# Designing a minibinder against CheD

The target was a probable chemoreceptor glutamine deamidase, CheD, from Gammaproteobacteria. Its binding site spanned several strands and the neighbouring loops and helices.

Target sequence: MSSYKKIVIHAGELVFGRGNKHIFTLLGSCISITLWHPVHRYSGMCHFALPRRPVGIPGKLDARYADDCIKIFKKAAEEKGTSLKEYECKVFGGGNMLHRYTDEKLPAELTDIERQNVGDSNAAEAFTQLISSGCQIKEADVGEFGYRRVWFNAYTGETRVEYTPVMKVNRVIV

Starting binder, 74 residues: NISDKDYGVRGPKEEYELLERLVKEAKEGNLTPKEALKFFLEEMKKNGKLDDYILDEVLTIIFSEFIHGKEYFQ

Folding the sequences together gives this model.
């Protein structure tokens, strides 16, 4: 009788709504924030990649940026007659995908990612934004050297997180 | 509960569709994971879409799919 919708969100994507949805994502240095309203069962999930919109670039809100994700969630929650402080939230991701521990040359495209170490900045911005918004942070699983797979049951608010450590770049890939 | 209109921001579907096809081809043995990664990065660079978060995302997906055998697509 009960059926659910399966959704995958990639970097730069955000969903907010209500219903029986199971949302999955994969996080290297990116961050996912889950939101769940325990009374009305509104829910949200984002997958942002960068902490802040670059200075001096106007435009529509863009879920690639942590600060914009929070603005989108605030707007969506207000349109439902709620505020973010009514939501339980969880924070996942912000890992480091490991050039620091590899012993070989990487293609130039890959070394730019490793040098930036954006995962820490993403996690810091997520916490700063959520604390200032008044959300109750129920769970956080961030940082380290590896990546995370996250399943979010948007109806119940439950999350499953699987952390995979990554200590070396595999020669088959590089 | 009666469903309302959901809000959403959806990203560049064409890039993820390409990546999904390349991952599938690599799983079927039609190219190696290294060849799939190289082709994807070259296509992104050629189209002016290669940036830091795409690289991080693609590397993470390739590790999940081919190093650890943990599906992201499908």

The binder paired a short strand with the target's Leu14 and Phe16 and laid its third helix across the target's Leu26 and Tyr147. All structures and effects on binding were computed predictions, not measurements. Each design was made from the best so far, called the reference, and compared with it.

## 1. Lys5Phe and Glu57Gln

The binder's Lys5 grazed the target's Lys80, and Glu57 hydrogen-bonded to the target's His47. Against the starting sequence, this pair was predicted to win on binding, and it became the reference.

Phe5 settled among the target's Ile7, Val15, Phe16 and Ile23. Gln57 kept the His47 bond and added bonds to the target backbone at Ala11 and Leu26. Either hydrophobic burial or the added hydrogen bonds could have helped.

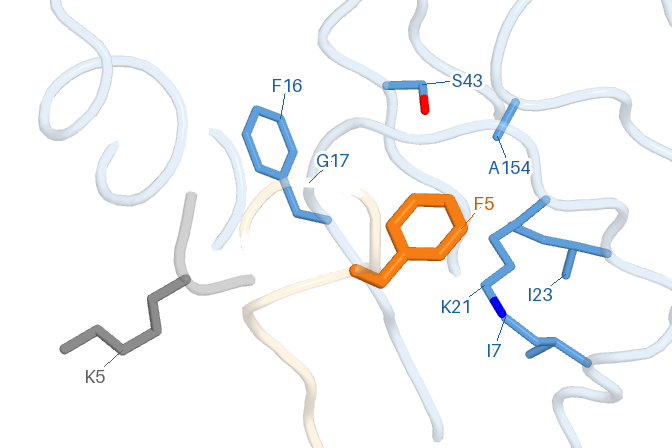
Lys5Phe near the target's Ile7, Phe16 and Ile23, with the old binder overlaid on the new pose (old side chain gray, new orange, target residues blue). These views use one predicted model apiece and draw its polar contacts as dashes; the text goes by what most predictions agree on, which may be fewer bonds.

## 2. Leu50Phe and Gln74Asp

The binder's Leu50 rested on the target's Glu109, while Gln74 brushed the target's Lys5. Swapped into the reference, these changes did not appreciably alter predicted binding and were not kept.

Phe50 found no steady partner, and Asp74 formed a salt bridge with the target's Lys6. The effects may have been small or may have cancelled.

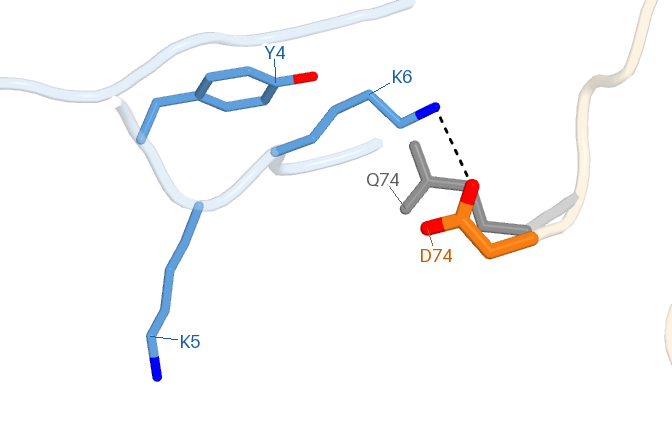
Gln74Asp beside the target's Tyr4, Lys5 and Lys6.

## 3. Tyr16Phe

Tyr16, in the binder's first helix, lay against the target's His10 and hydrogen-bonded to the backbone of its Ala11. After the change, the binder was predicted to hold on more tightly, and this design became the reference.

Phe16 kept only the His10 contact. The hydroxyl seemed dispensable, although the contacts did not explain why removing it helped.

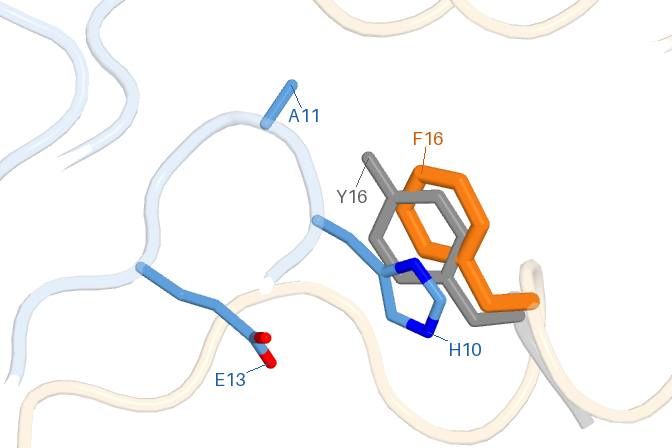
Tyr16Phe beside the target's His10, Ala11 and Glu13.

## 4. Asp56Met and Ile67Asn

In the binder's third helix, Asp56 hydrogen-bonded to the target's Ser29, and Ile67 leaned on the target's Ile173. Against the reference, the pair lost heavily in predicted binding and was discarded.

Met56 traded Ser29 for the target's Ile113 and Val118, while Asn67 made no lasting contact. The binder's Gln57 also lost its backbone bond to the target's Ala11. Either change could have been responsible.

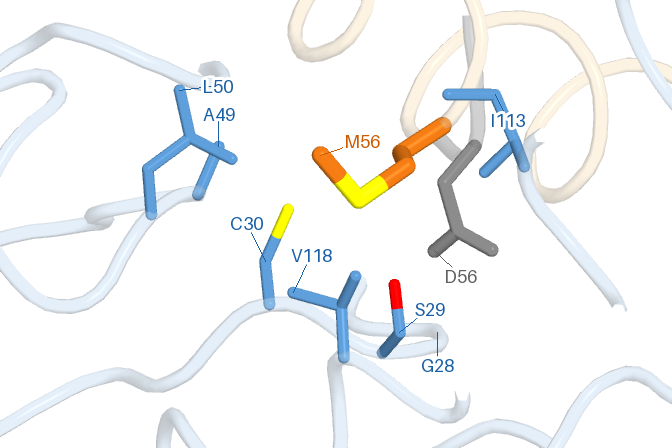
Asp56Met among the target's Ser29, Ile113 and Val118.

## 5. Gln57Glu

The binder's Gln57 touched the target's His10, Ala11 and His47 and bonded to the target backbone at Ala11 and Leu26. Restoring glutamate severely impaired predicted binding, so glutamine stayed.

Glu57 made only a hydrogen bond to the target's His10. An amide can donate hydrogen bonds to backbone carbonyls, whereas a carboxylate cannot and is costly to bury. This single change suggested that Gln57 had contributed to the gain in design 1.

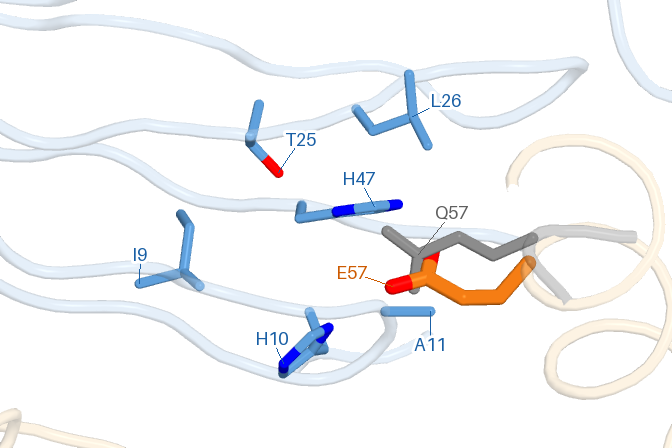
Gln57Glu among the target's His10, Ala11, Leu26 and His47.

## 6. Asp4Trp

Asp4, in the binder's opening loop, formed a salt bridge with the target's Lys5. With tryptophan there, the binder was expected to hold on about as tightly as the reference, which stood.

Trp4 lay against the target's Glu13 and Val15. The new packing perhaps just compensated for the lost charge pair.

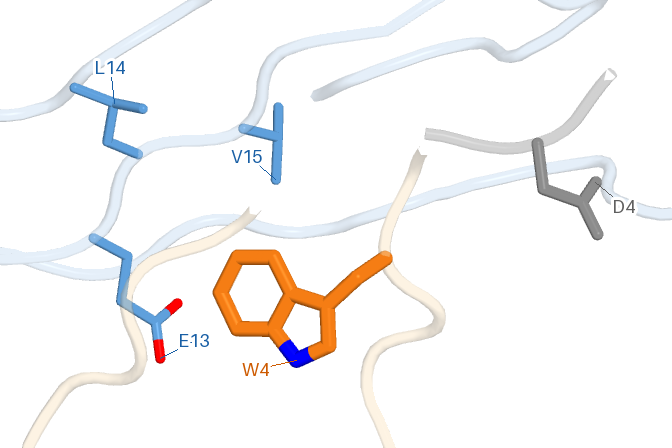
Asp4Trp near the target's Glu13, Leu14 and Val15, with the old binder overlaid on the new pose.

## 7. Gly29Lys and Asp56Met

The binder's Gly29 sat in a loop with no steady target contact, while Asp56 bonded to the target's Ser29. This pair was predicted to lose to the reference by a wide margin and was dropped.

Lys29 also stayed clear of the target. Met56 touched the target's Ser29, Ala49, Ile113 and Val118 without hydrogen bonding, and Gln57 again lost its bond to the target's Ala11. The repetition cast suspicion on methionine, although replacing a loop glycine could also have strained the binder.

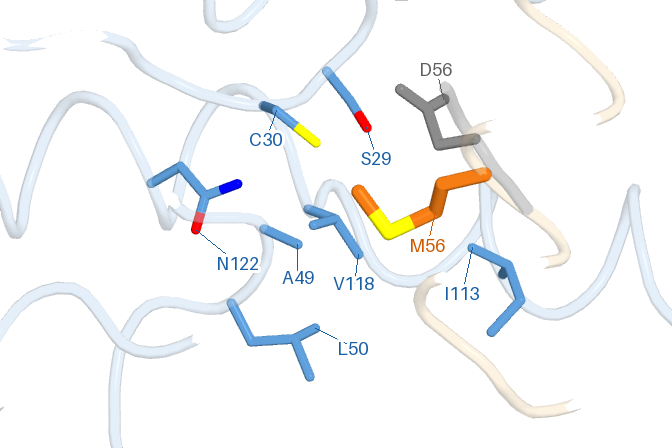
Asp56Met among the target's Ser29, Ala49, Ile113 and Val118.

## 8. Phe16Met and Glu71Asp

The binder's Phe16 rested on the target's His10, and the backbone of Glu71 bonded to the target's Arg149. Together, the changes greatly impaired predicted binding and were not retained.

Both contacts survived, so they did not explain the loss. Farther away, the binder's Asp6 lost its backbone pairing with the target's Phe16, hinting at a shifted pose.

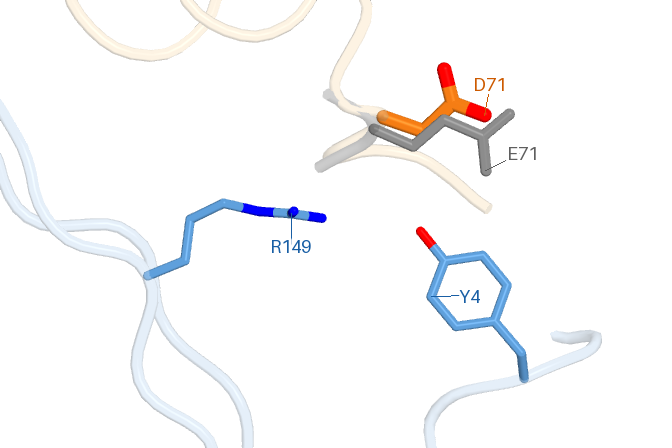
Glu71Asp beside the target's Tyr4 and Arg149.

## 9. Phe16Met and Phe63Ser

The binder's Phe16 touched the target's His10, while Phe63 nestled against the target's Tyr101, Val166 and Ile173. After these changes, the binder was predicted to hold on more loosely, and the reference stood.

Met16 still reached His10, but Ser63 only skimmed the target. Serine was probably too small and polar for this patch, though methionine may have shared the cost.

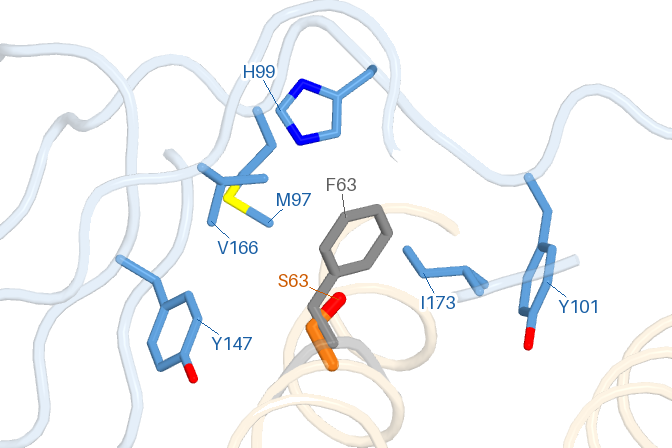
Phe63Ser near the target's Tyr101, Val166 and Ile173.

## 10. Gly11Ser and Phe63Tyr

The backbone of the binder's Gly11 bonded to the target's Glu13, and Phe63 occupied the patch around the target's Val166. Against the reference, this design lost in predicted binding and was set aside.

Ser11 kept its backbone bond and added one to the target's Ala11. Tyr63 contacted the target's Met97, Thr102, Tyr147 and Val166. Despite these additions, the strand pairing between binder Asp6 and target Phe16 disappeared. A constrained loop or a poorly accommodated hydroxyl might have been responsible.

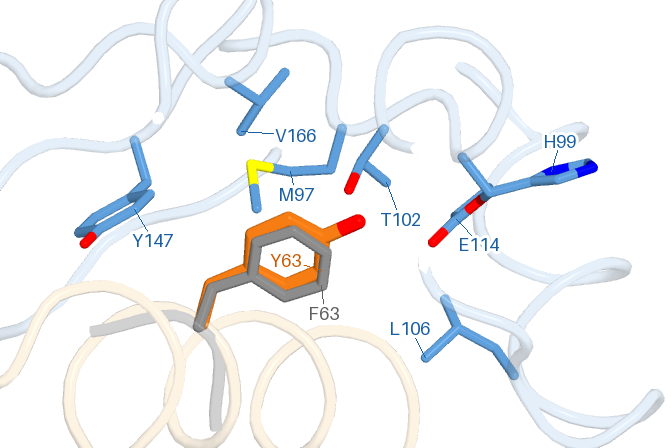
Phe63Tyr among the target's Met97, Thr102, Tyr147 and Val166.

## 11. Gln57His

The binder's Gln57 bridged the target backbone at Ala11 and Leu26. Substituting histidine impaired predicted binding, and glutamine was retained.

His57 filled the same niche and bonded to the target's Leu26, but not to its Ala11. The rigid ring apparently replaced only part of the amide's bonding, consistent with a smaller penalty than glutamate's.

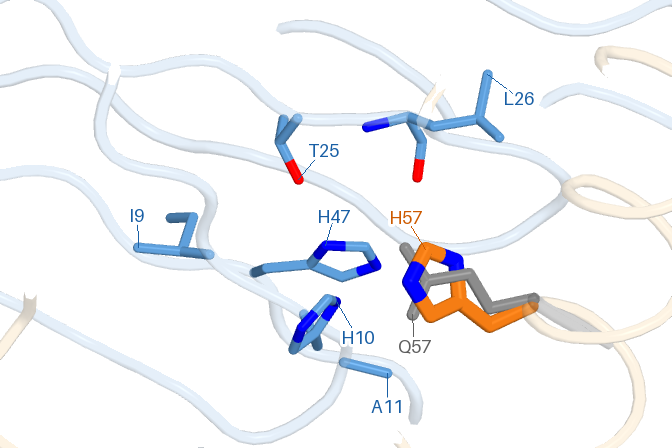
Gln57His among the target's His10, Ala11, Leu26 and His47.

## 12. Leu55Ala and Glu71Arg

The binder's Leu55 lay against the target's Leu110 and Ile113, and Glu71 used its backbone to bond to the target's Arg149. The altered binder was expected to hold on more loosely than the reference and was not kept.

Ala55 reached only Ile113, while Arg71 preserved the backbone bond. Lost hydrophobic packing was one plausible cause, and a positive charge near Arg149 was another.

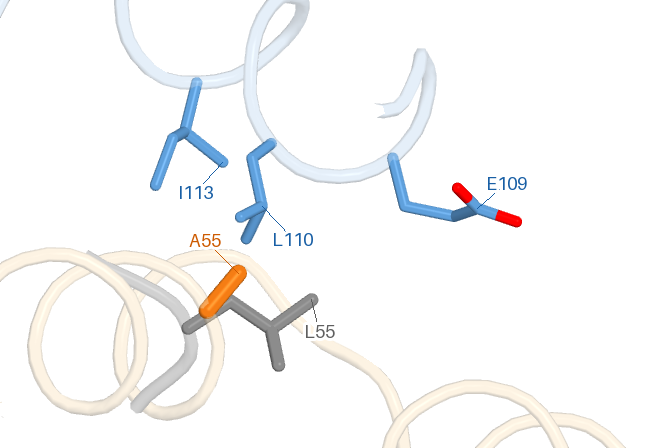
Leu55Ala beside the target's Glu109, Leu110 and Ile113.

## 13. Leu41Gln and Phe73Glu

Leu41, in the binder's second helix, covered the target's Pro107 and Leu110, while Phe73 hardly touched the target's His10. This pair lost badly to the reference in predicted binding and was discarded.

Gln41 nearly lost contact, whereas Glu73 gained the target's Val8, Phe24 and Trp151. Both changes replaced hydrophobic side chains with polar ones, which may have weakened the interface or the binder's own packing.

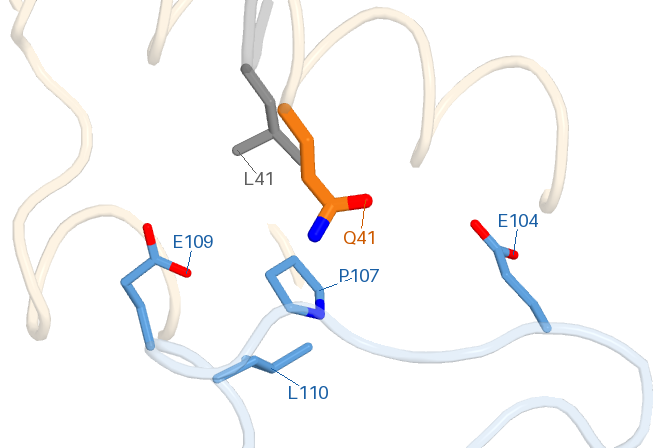
Leu41Gln beside the target's Pro107 and Leu110.

## 14. Ile62Leu and Ile67Asn

Both binder isoleucines pressed against Ile173 in the target's tail. Swapped into the reference, the changes sharply impaired predicted binding and were dropped.

Neither new residue held a steady target contact. Asn67 had now appeared in two heavy losses, plausibly because it is polar and a poor helix former, but it was never tested alone.

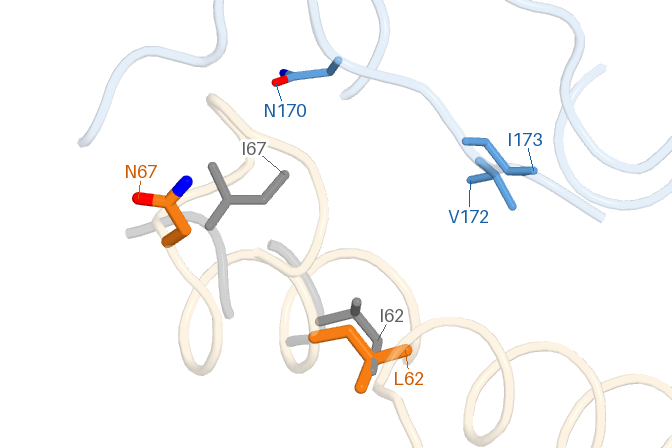
Ile67Asn and Ile62Leu near the target's Asn170, Val172 and Ile173.

## 15. Leu50Met

In the reference, the binder's Leu50 only grazed the target's Glu109. With methionine, the binder was predicted to hold on about as tightly, so leucine stayed.

Met50 made the same glancing contact. Together with design 2, this suggested a tolerant position at the rim.

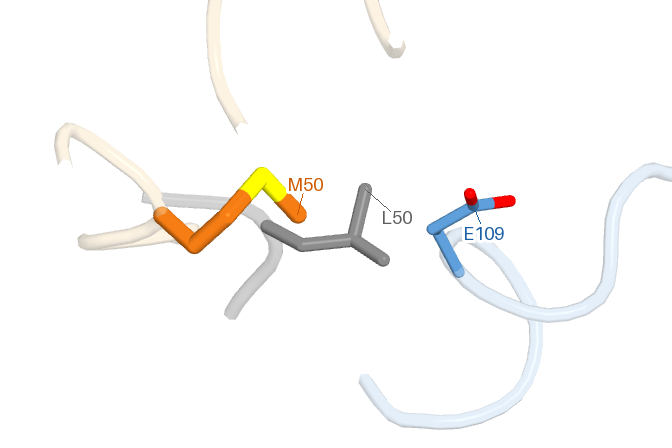
Leu50Met beside the target's Glu109.

## 16. Asp56Tyr and Leu59Ile

The binder's Asp56 bonded to the target's Ser29, and Leu59 touched the target's Leu106 and Glu114. Against the reference, this pair was predicted to win on binding, and it was carried forward.

Tyr56 lay against the target's Ile113 and Val118 and hydrogen-bonded to its Gln116, while Ile59 contacted the target's Leu110 and Glu114. The Ser29 bonds were therefore not essential. Methionine had reached the same hydrophobic pair without a hydrogen bond, so tyrosine's ring and hydroxyl may have suited the site better, although Ile59 could also have supplied the gain.

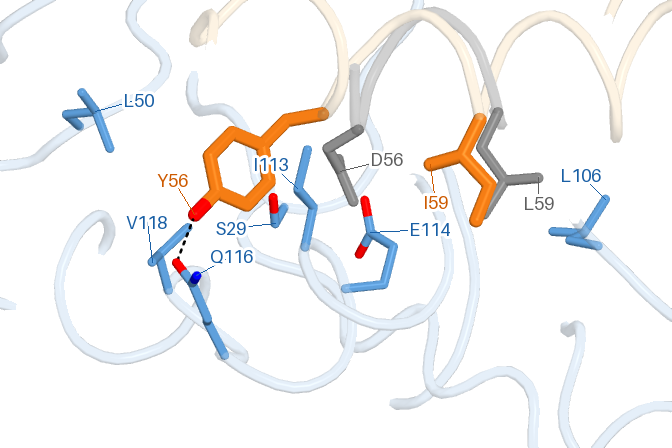
Asp56Tyr and Leu59Ile near the target's Leu106, Ile113, Glu114, Gln116 and Val118.

## What the predictions favored

Design 16 was the best overall, with a confidently modelled interface and far better predicted binding than the start. It carried Lys5Phe, Tyr16Phe, Asp56Tyr, Glu57Gln and Leu59Ile.

Final binder: NISDFDYGVRGPKEEFELLERLVKEAKEGNLTPKEALKFFLEEMKKNGKLDDYILYQVITIIFSEFIHGKEYFQ

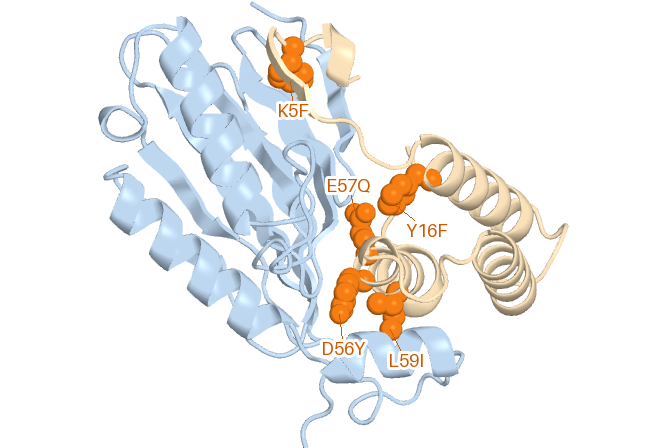
The final complex, with the target pale blue, the binder pale orange and the changed side chains as orange spheres.

The clearest predicted preferences, each isolated by single changes, were glutamine at binder position 57, bonding to the target backbone, and phenylalanine over tyrosine at 16, against the target's His10. Evidence from paired changes favored phenylalanine at 5 and 63, leucine at 41 and 55 against the target's Leu110, isoleucine at 62 and 67, and Tyr56 together with Ile59.

The binder's strand residues 6, 7 and 9, along with Tyr53, Thr60, His68 and Tyr72, also carried the modelled interface but were never varied. Positions 4, 50 and 74 appeared tolerant.

The predictions argued against glutamate or histidine at 57 and, less directly, against methionine at 16 or 56, replacing Gly11, and small or polar side chains at 41, 55, 63 and 67. They favored hydrophobic packing around a well-placed neutral hydrogen-bond donor, with the strand pairing intact.